# Nanobody substitutions against a bacterial hexapeptide-repeat transferase

The nanobody covered a surface of a bacterial hexapeptide-repeat transferase made of loops bearing aromatic residues and asparagines, largely hydrophobic strands, and a helix near the C-terminus.

Target: MISPPLNGACVGSVKIGRNVFINCNLLAMARGGITIEDNAMIAANVQLISNNHDPYDLCTLTCKPVLIREYAWVGAGATILPGVCIGRHAIVGAGSVVTKDVPDYAVAVGNPAKVIKMFDKEKFQED

Starting nanobody: QVQLVETGGGLVQTGGSLRLSCKASGRIGIIFWMGWFRQAPGKERDFVAKIMTFNGNPTYADSVKGRFTISRDNASNMVYLLMNNLKPEDTAVYYCAALDFELDAGLRATLDYYWGQGTQVTVSS

A model of the two together, with the target as the first chain:
Amino acid sequence: MISPPLNGACVGSVKIGRNVFINCNLLAMARGGITIEDNAMIAANVQLISNNHDPYDLCTLTCKPVLIREYAWVGAGATILPGVCIGRHAIVGAGSVVTKDVPDYAVAVGNPAKVIKMFDKEKFQED
Amino acid sequence: QVQLVETGGGLVQTGGSLRLSCKASGRIGIIFWMGWFRQAPGKERDFVAKIMTFNGNPTYADSVKGRFTISRDNASNMVYLLMNNLKPEDTAVYYCAALDFELDAGLRATLDYYWGQGTQVTVSS
Repeated sequence: MISPPLNGACVGSVKIGRNVFINCNLLAMARGGITIEDNAMIAANVQLISNNHDPYDLCTLTCKPVLIREYAWVGAGATILPGVCIGRHAIVGAGSVVTKDVPDYAVAVGNPAKVIKMFDKEKFQED
Repeated sequence: QVQLVETGGGLVQTGGSLRLSCKASGRIGIIFWMGWFRQAPGKERDFVAKIMTFNGNPTYADSVKGRFTISRDNASNMVYLLMNNLKPEDTAVYYCAALDFELDAGLRATLDYYWGQGTQVTVSS
């Protein structure tokens, strides 16, 4: 599900690259923008959240883009908060709540998610 | 860990066809791709084809494009390589390969390649 923008607050878009895998029940709150690059893999029940309400003024949206880089794997039930970038070949563990960027080739898990491992890019044999 | 077993190799005449099969078993995490490499005598192991597990996107070496087809049977953990219009230069030991990710209860993350023992394909003139 992709929600449309509210009047006057944010105008975001959803951009989805080639060969992206998206399993069922994706929730995409896209008013701040959502980009999912080529070959990214989104498991079931993921929430991509690019907008929220200002806690001191609930009629005002705050919007920050979400970026899922090439070949990233976003595990089932994960929530990606506004402004977060998930790096190339990064892995978000199932059920994680990601509040900050995940570096390329990193594994991040938990709520809030923490990076627990970095892999060498050679492990992926893209060439 | 992941165990890969290849079948379907053999001797075939130039222009013929073979179908290789590979079954993944054992302790499996999340397999990102399965594929095939080959090694001719005195040569390095070369990439042939791979298929991404979740989106089914295949990738082929230039030398086999249009002749080989990789596919996967989701129900059986099998990957297949259909090799058509075989040539003597396709003679090699063919290895099944997989890239497997595992995250255990102790939050140990591993990303490892697994290889089968190989199956011989010989293409006679």

All structures and effects described here were predicted by modelling, and none was tested experimentally. Numbering runs sequentially along each chain, without an antibody scheme. Each mutant was built from and compared with the incumbent, the best design up to that point.

## 1. F32W/F54I/L111W

In the binder, F32 of CDR1 rested on target W73 and I91, F54 of CDR2 on target F21 and M41, and L111 of CDR3 on target F119 and F124, with a backbone hydrogen bond to K123. Predicted affinity decreased sharply, and no reliable pose emerged. The tryptophans may have crowded the interface, but no substitution could be singled out.

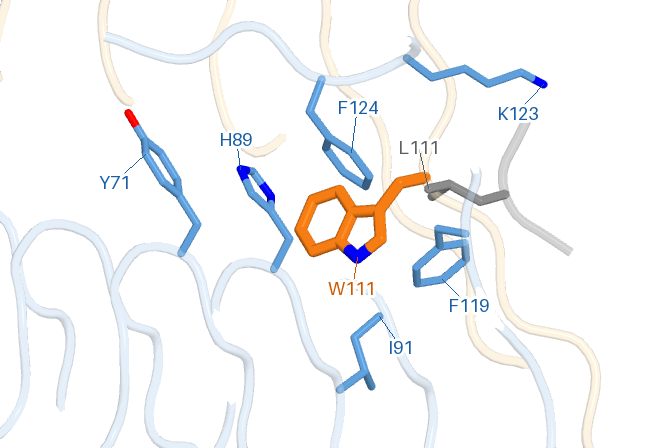
L111W near target F119, K123 and F124, with the old side chain gray, the new one orange and target residues blue. Here and below, any dashes link polar atoms that lie close in one sampled model; the description keeps to bonds found in a majority of the models.

## 2. L103M

L103 of CDR3 only grazed target V109 and I116. Computed binding went down. The mutant could not be placed with confidence, so contacts offered no explanation.

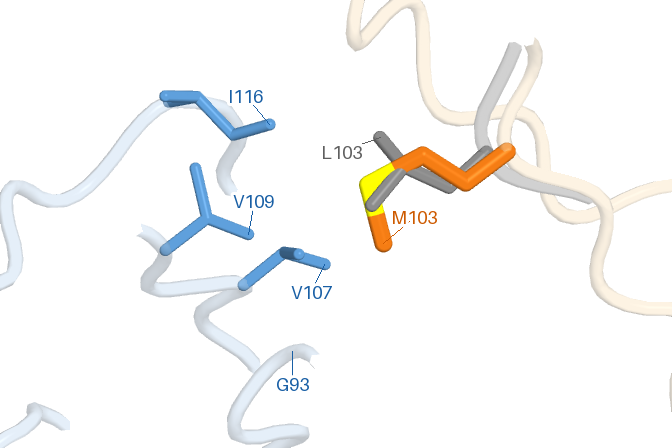
L103M near target V107, V109 and I116.

## 3. N57D/L107R/Y113F

Binder N57 touched target N19, and L107 touched target V109. Y113 lay against target K123 and hydrogen-bonded to the backbone of E122, K123 and Q125. The modelled interaction got much weaker, with no dependable pose. Placing a charged arginine against a hydrophobic strand was one of several possible causes.

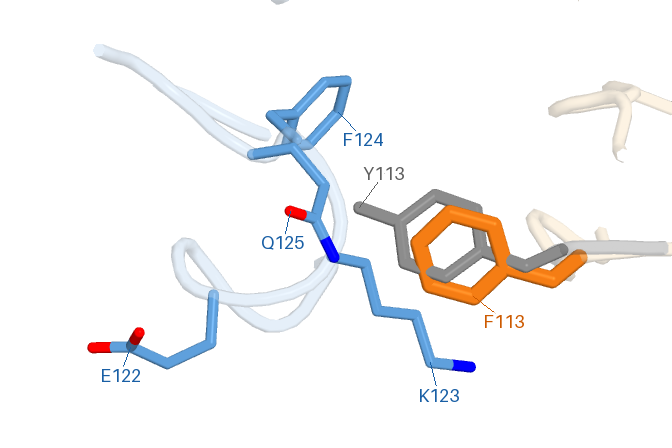
Y113F beside target E122, K123, F124 and Q125.

## 4. L99I/F101L/L107P

Within CDR3, L99 met target F124, F101 sat among target I91, V107 and F119, and L107 covered target V109. The predicted loss was large. No convincing pose was found, perhaps because these hydrophobic contacts were reshaped together or because proline distorted the loop.

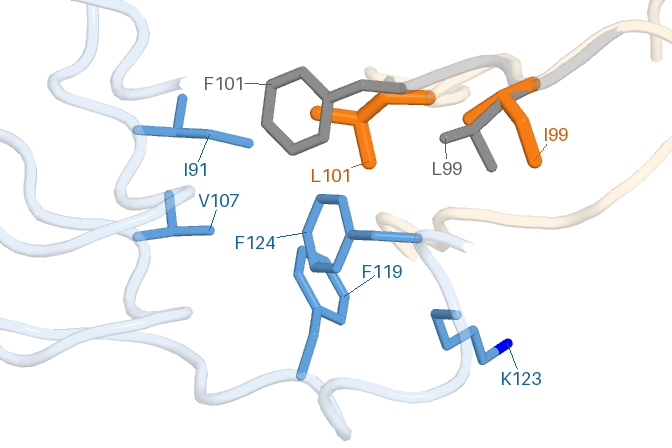
F101L and L99I with target I91, V107, F119 and F124.

## 5. Y113R

Y113 of CDR3 leaned on target K123 and hydrogen-bonded to the backbone of E122, K123 and Q125. Predicted affinity increased greatly, and this mutant became the incumbent.

R113 kept only the bond to target Q125. Elsewhere, binder F47 and K50 gained contact with target E126 and binder F32 with target M41, while binder L99 left target F124. A flexible, positive side chain probably suited the target's acidic tail and may have let it settle against the nanobody.

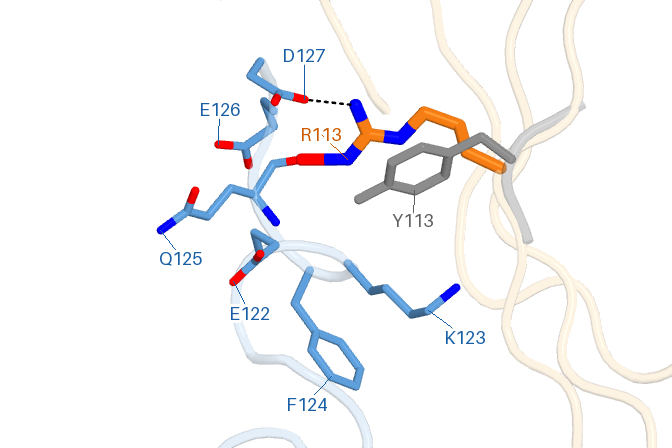
Y113R alongside target residues E122 through D127.

## 6. L103M

In the incumbent carrying R113, binder L103 still barely reached target V109 and I116. Predicted binding was much weaker with methionine.

M103 touched target V109, and binder A109 exchanged packing against target K117 for a backbone hydrogen bond. Binder F32 lost target M41, and L111 stopped packing against target K123. The longer side chain may have shifted CDR3 at its neighbours' expense.

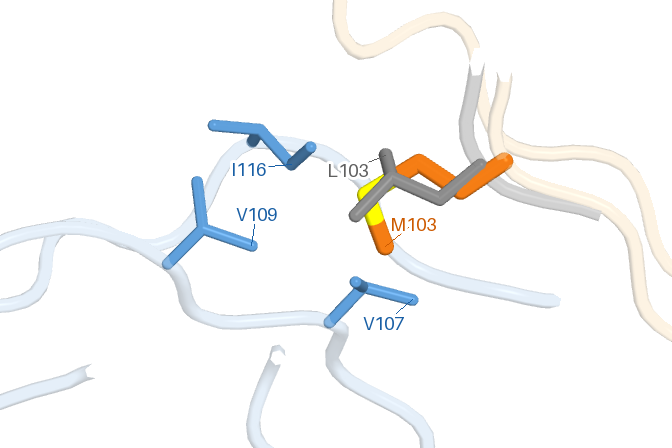
L103M facing target V107, V109 and I116.

## 7. M52I

M52 of CDR2 lay against target Y71. The substitution brought a predicted loss. I52 hardly reached that ring, while binder F32 lost target M41 and binder A109 lost target V107. Isoleucine, which branches next to the backbone, probably had an unsuitable shape for spanning the gap.

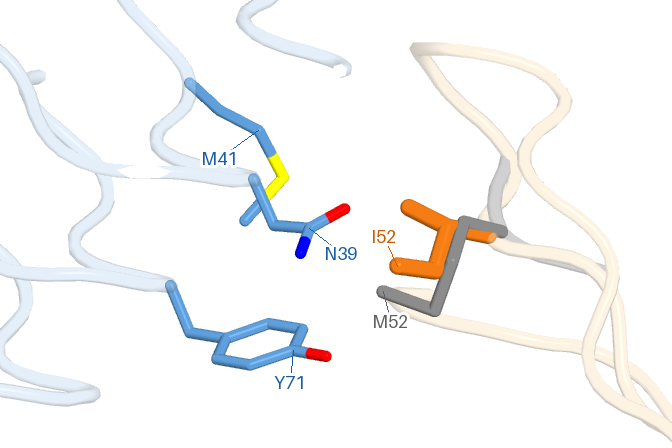
M52I near target N39, M41 and Y71.

## 8. L111E

Binder L111 nestled among target F119, K123 and F124, its backbone hydrogen-bonded to K123. Computed binding went down steeply, and the pose became uncertain. The cost of burying a carboxylate between phenylalanines likely outweighed any attraction to the lysine.

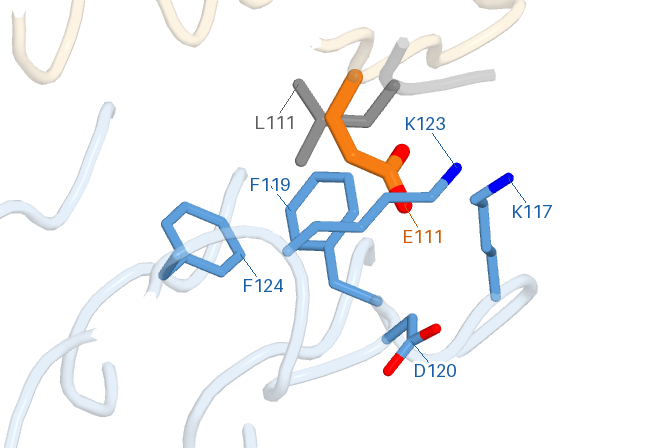
L111E among target F119, K123 and F124.

## 9. I30L

I30 of CDR1 touched target W73. Predicted affinity was essentially unchanged, and the incumbent stayed. L30 made the same contact, suggesting that either aliphatic shape could cover this ring.

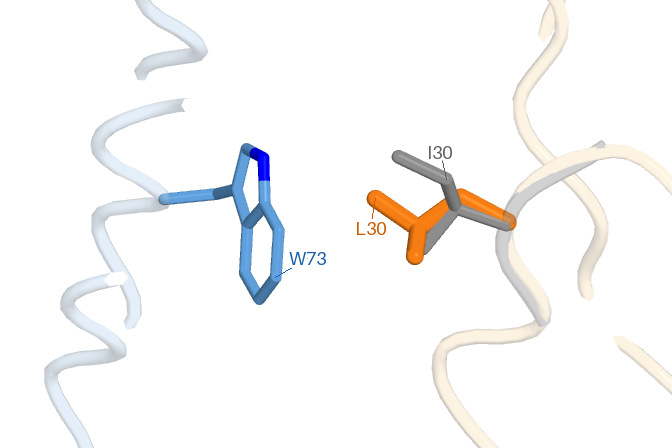
I30L beside target W73.

## 10. F32V/N55Y/D112W

Binder F32 contacted target M41, W73 and I91. N55 touched target N19 and hydrogen-bonded to its backbone, and D112 formed a salt bridge with target K123. A large predicted loss followed, without a trustworthy pose. An aromatic ring, an amide and a charge had all been replaced, and their contributions could not be separated.

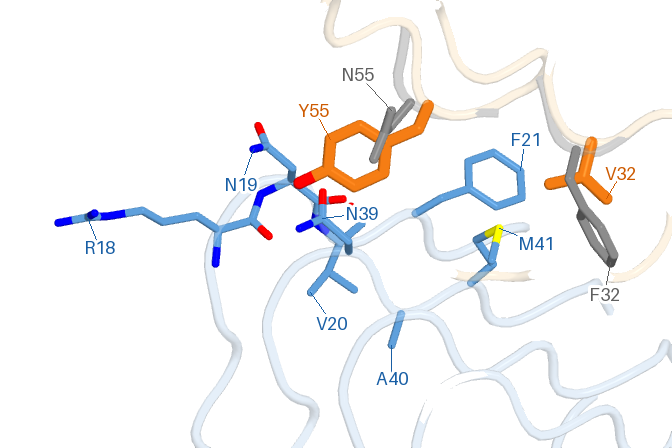
N55Y and F32V with target N19, F21, N39 and M41.

## 11. M52L/F54Y/R113K

Binder M52 touched target Y71, F54 lay on target F21, M41 and W73, and R113 bonded to the backbone of target Q125. The modelled interaction got stronger, and all three substitutions passed into the new incumbent.

L52 reached target N39 as well as Y71. Y54 traded target F21 for N39, hydrogen-bonding to its backbone, and K113 retained the bond to target Q125. Binder N57 also bonded to target N39 and L99 regained target F124, although F32 stopped packing against target M41 and N55 against target N19. The polar network around target N39 plausibly helped, but no substitution was tested alone.

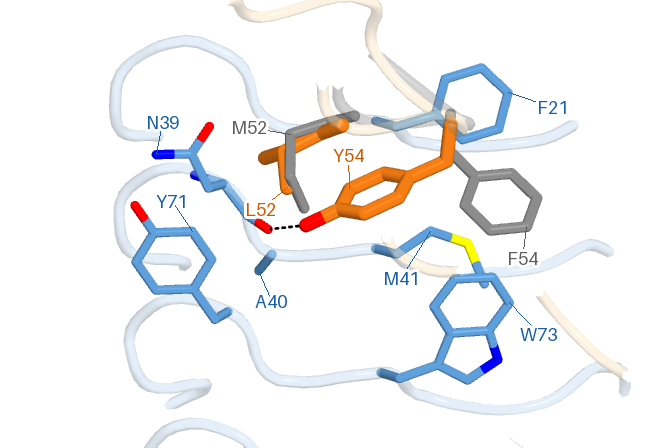
F54Y and M52L with target N39, M41, Y71 and W73.

## 12. F32L/N55Q/A109V

Binder F32 covered target W73 and I91, N55 hydrogen-bonded to target N39 and the N19 backbone, and A109 sat against target V107 and K117. Predicted affinity decreased markedly.

L32 no longer reached target I91, while V109 added target I116 and F119. Q55 touched target N19 and N39 and bonded to the N39 backbone, as binder Y54 gave up N39 for target F21. The longer amide may have displaced the tyrosine, though either accompanying substitution could also have been costly.

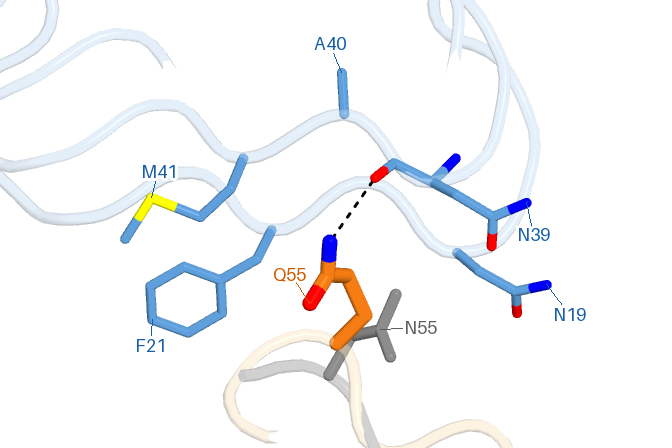
N55Q near target N19, F21 and N39.

## 13. L103F

Binder L103 remained at the fringe of target V109 and I116. With phenylalanine, computed binding went far down. F103 engaged both residues and binder F32 gained target F124, but binder L107 lost target V109. The ring seemed to win its contacts by displacing an existing one.

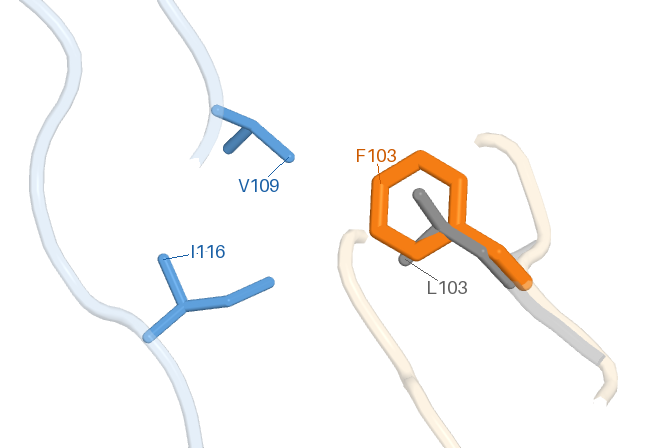
L103F beside target V109 and I116.

## 14. I30K/F32T/N55Y

Binder I30 and F32 shared target W73, F32 also met target I91, and N55 bonded to target N19 and N39. Predicted binding was far weaker, and no pose was credible. Polar residues in CDR1 probably covered the tryptophan poorly, although the bulky Y55 may have contributed.

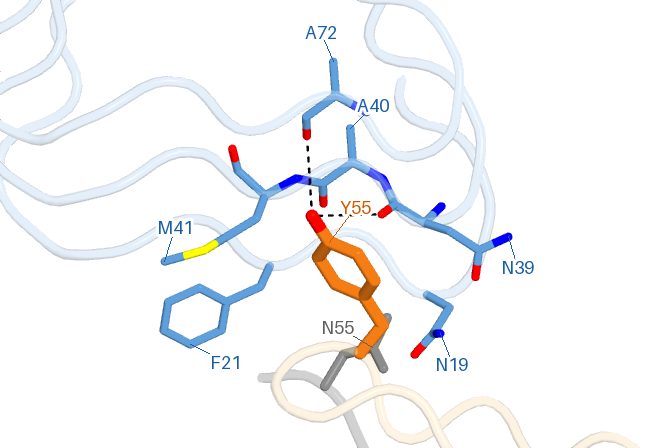
N55Y near target N19, F21, N39 and M41.

## 15. N55H

N55 of CDR2 linked target N39 and the backbone of N19 through hydrogen bonds. The modelled interaction got weaker.

H55 touched target V20, F21, N39 and M41 and bonded to the backbone of N39 and A40. However, binder Y54 and N57 both lost their bonds to target N39, and Y54 shifted its packing from N39 to target F21. As with glutamine, a larger residue appeared to compete with its neighbours for the same partner.

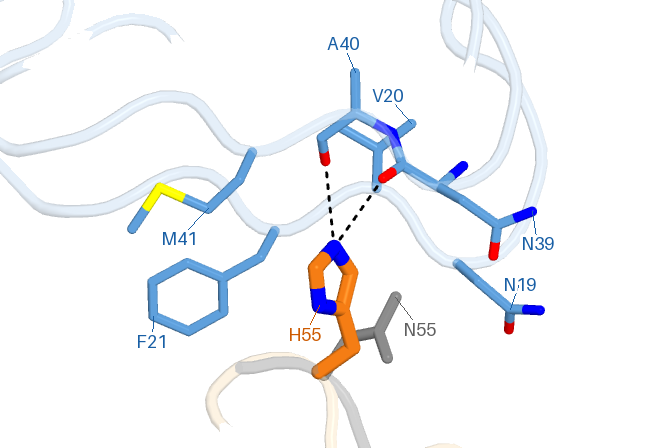
N55H among target N19, V20, F21, N39, A40 and M41.

## 16. L99A

L99 of CDR3 rested against target F124. The outcome was a large predicted loss with no well-defined pose. Because Y113R had given a predicted gain despite losing this contact, leucine may also have supported the shape of CDR3.

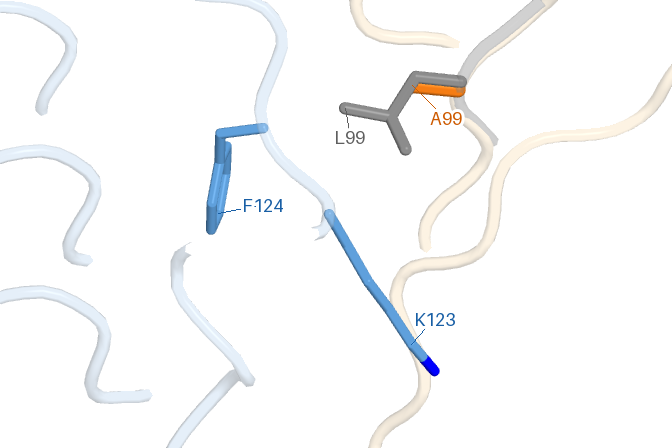
L99A near target K123 and F124.

## The best design

The last incumbent, mutant 11, carried M52L/F54Y/Y113K relative to the start. Its predicted binding was much stronger than the starting nanobody's, and its interface was modelled with moderate confidence.

Final nanobody: QVQLVETGGGLVQTGGSLRLSCKASGRIGIIFWMGWFRQAPGKERDFVAKILTYNGNPTYADSVKGRFTISRDNASNMVYLLMNNLKPEDTAVYYCAALDFELDAGLRATLDKYWGQGTQVTVSS

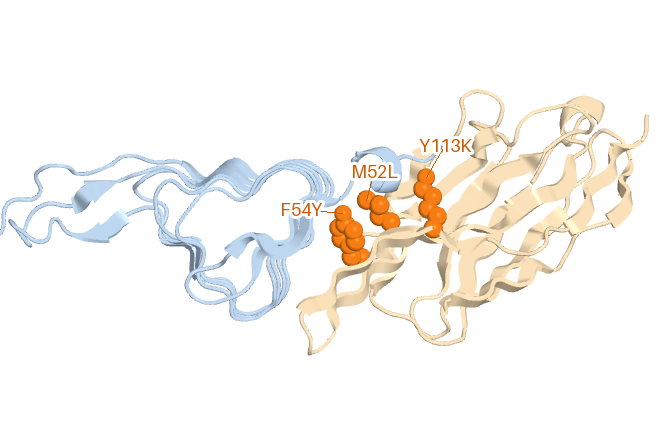
The final complex, with the target pale blue, the binder pale orange and the side chains that differ from the start as orange spheres.

## What this target wants from a binder

Near the target's acidic tail, the predictions favored a flexible, positive residue at binder position 113. Arginine was supported on its own, and lysine only in combination. Nearby, binder K50 paired with target E126, which also lay against framework F37 and F47, and binder D112 paired with target K123.

Over the hydrophobic surface, the predictions favored keeping binder L99 and L111 against target F124, with L111 also covering target F119. Binder F32, F101, L107 and A109 completed this patch, though they were varied only alongside other positions. Either isoleucine or leucine served at position 30. Around target N39, the favored set was binder L52, Y54 and the compact amides N55 and N57.

The predictions argued against a negative charge at binder position 111, truncation at 99, isoleucine at 52, and larger side chains at 55 or 103. At those last two positions, added contacts repeatedly came with losses at neighbouring residues and weaker predicted binding.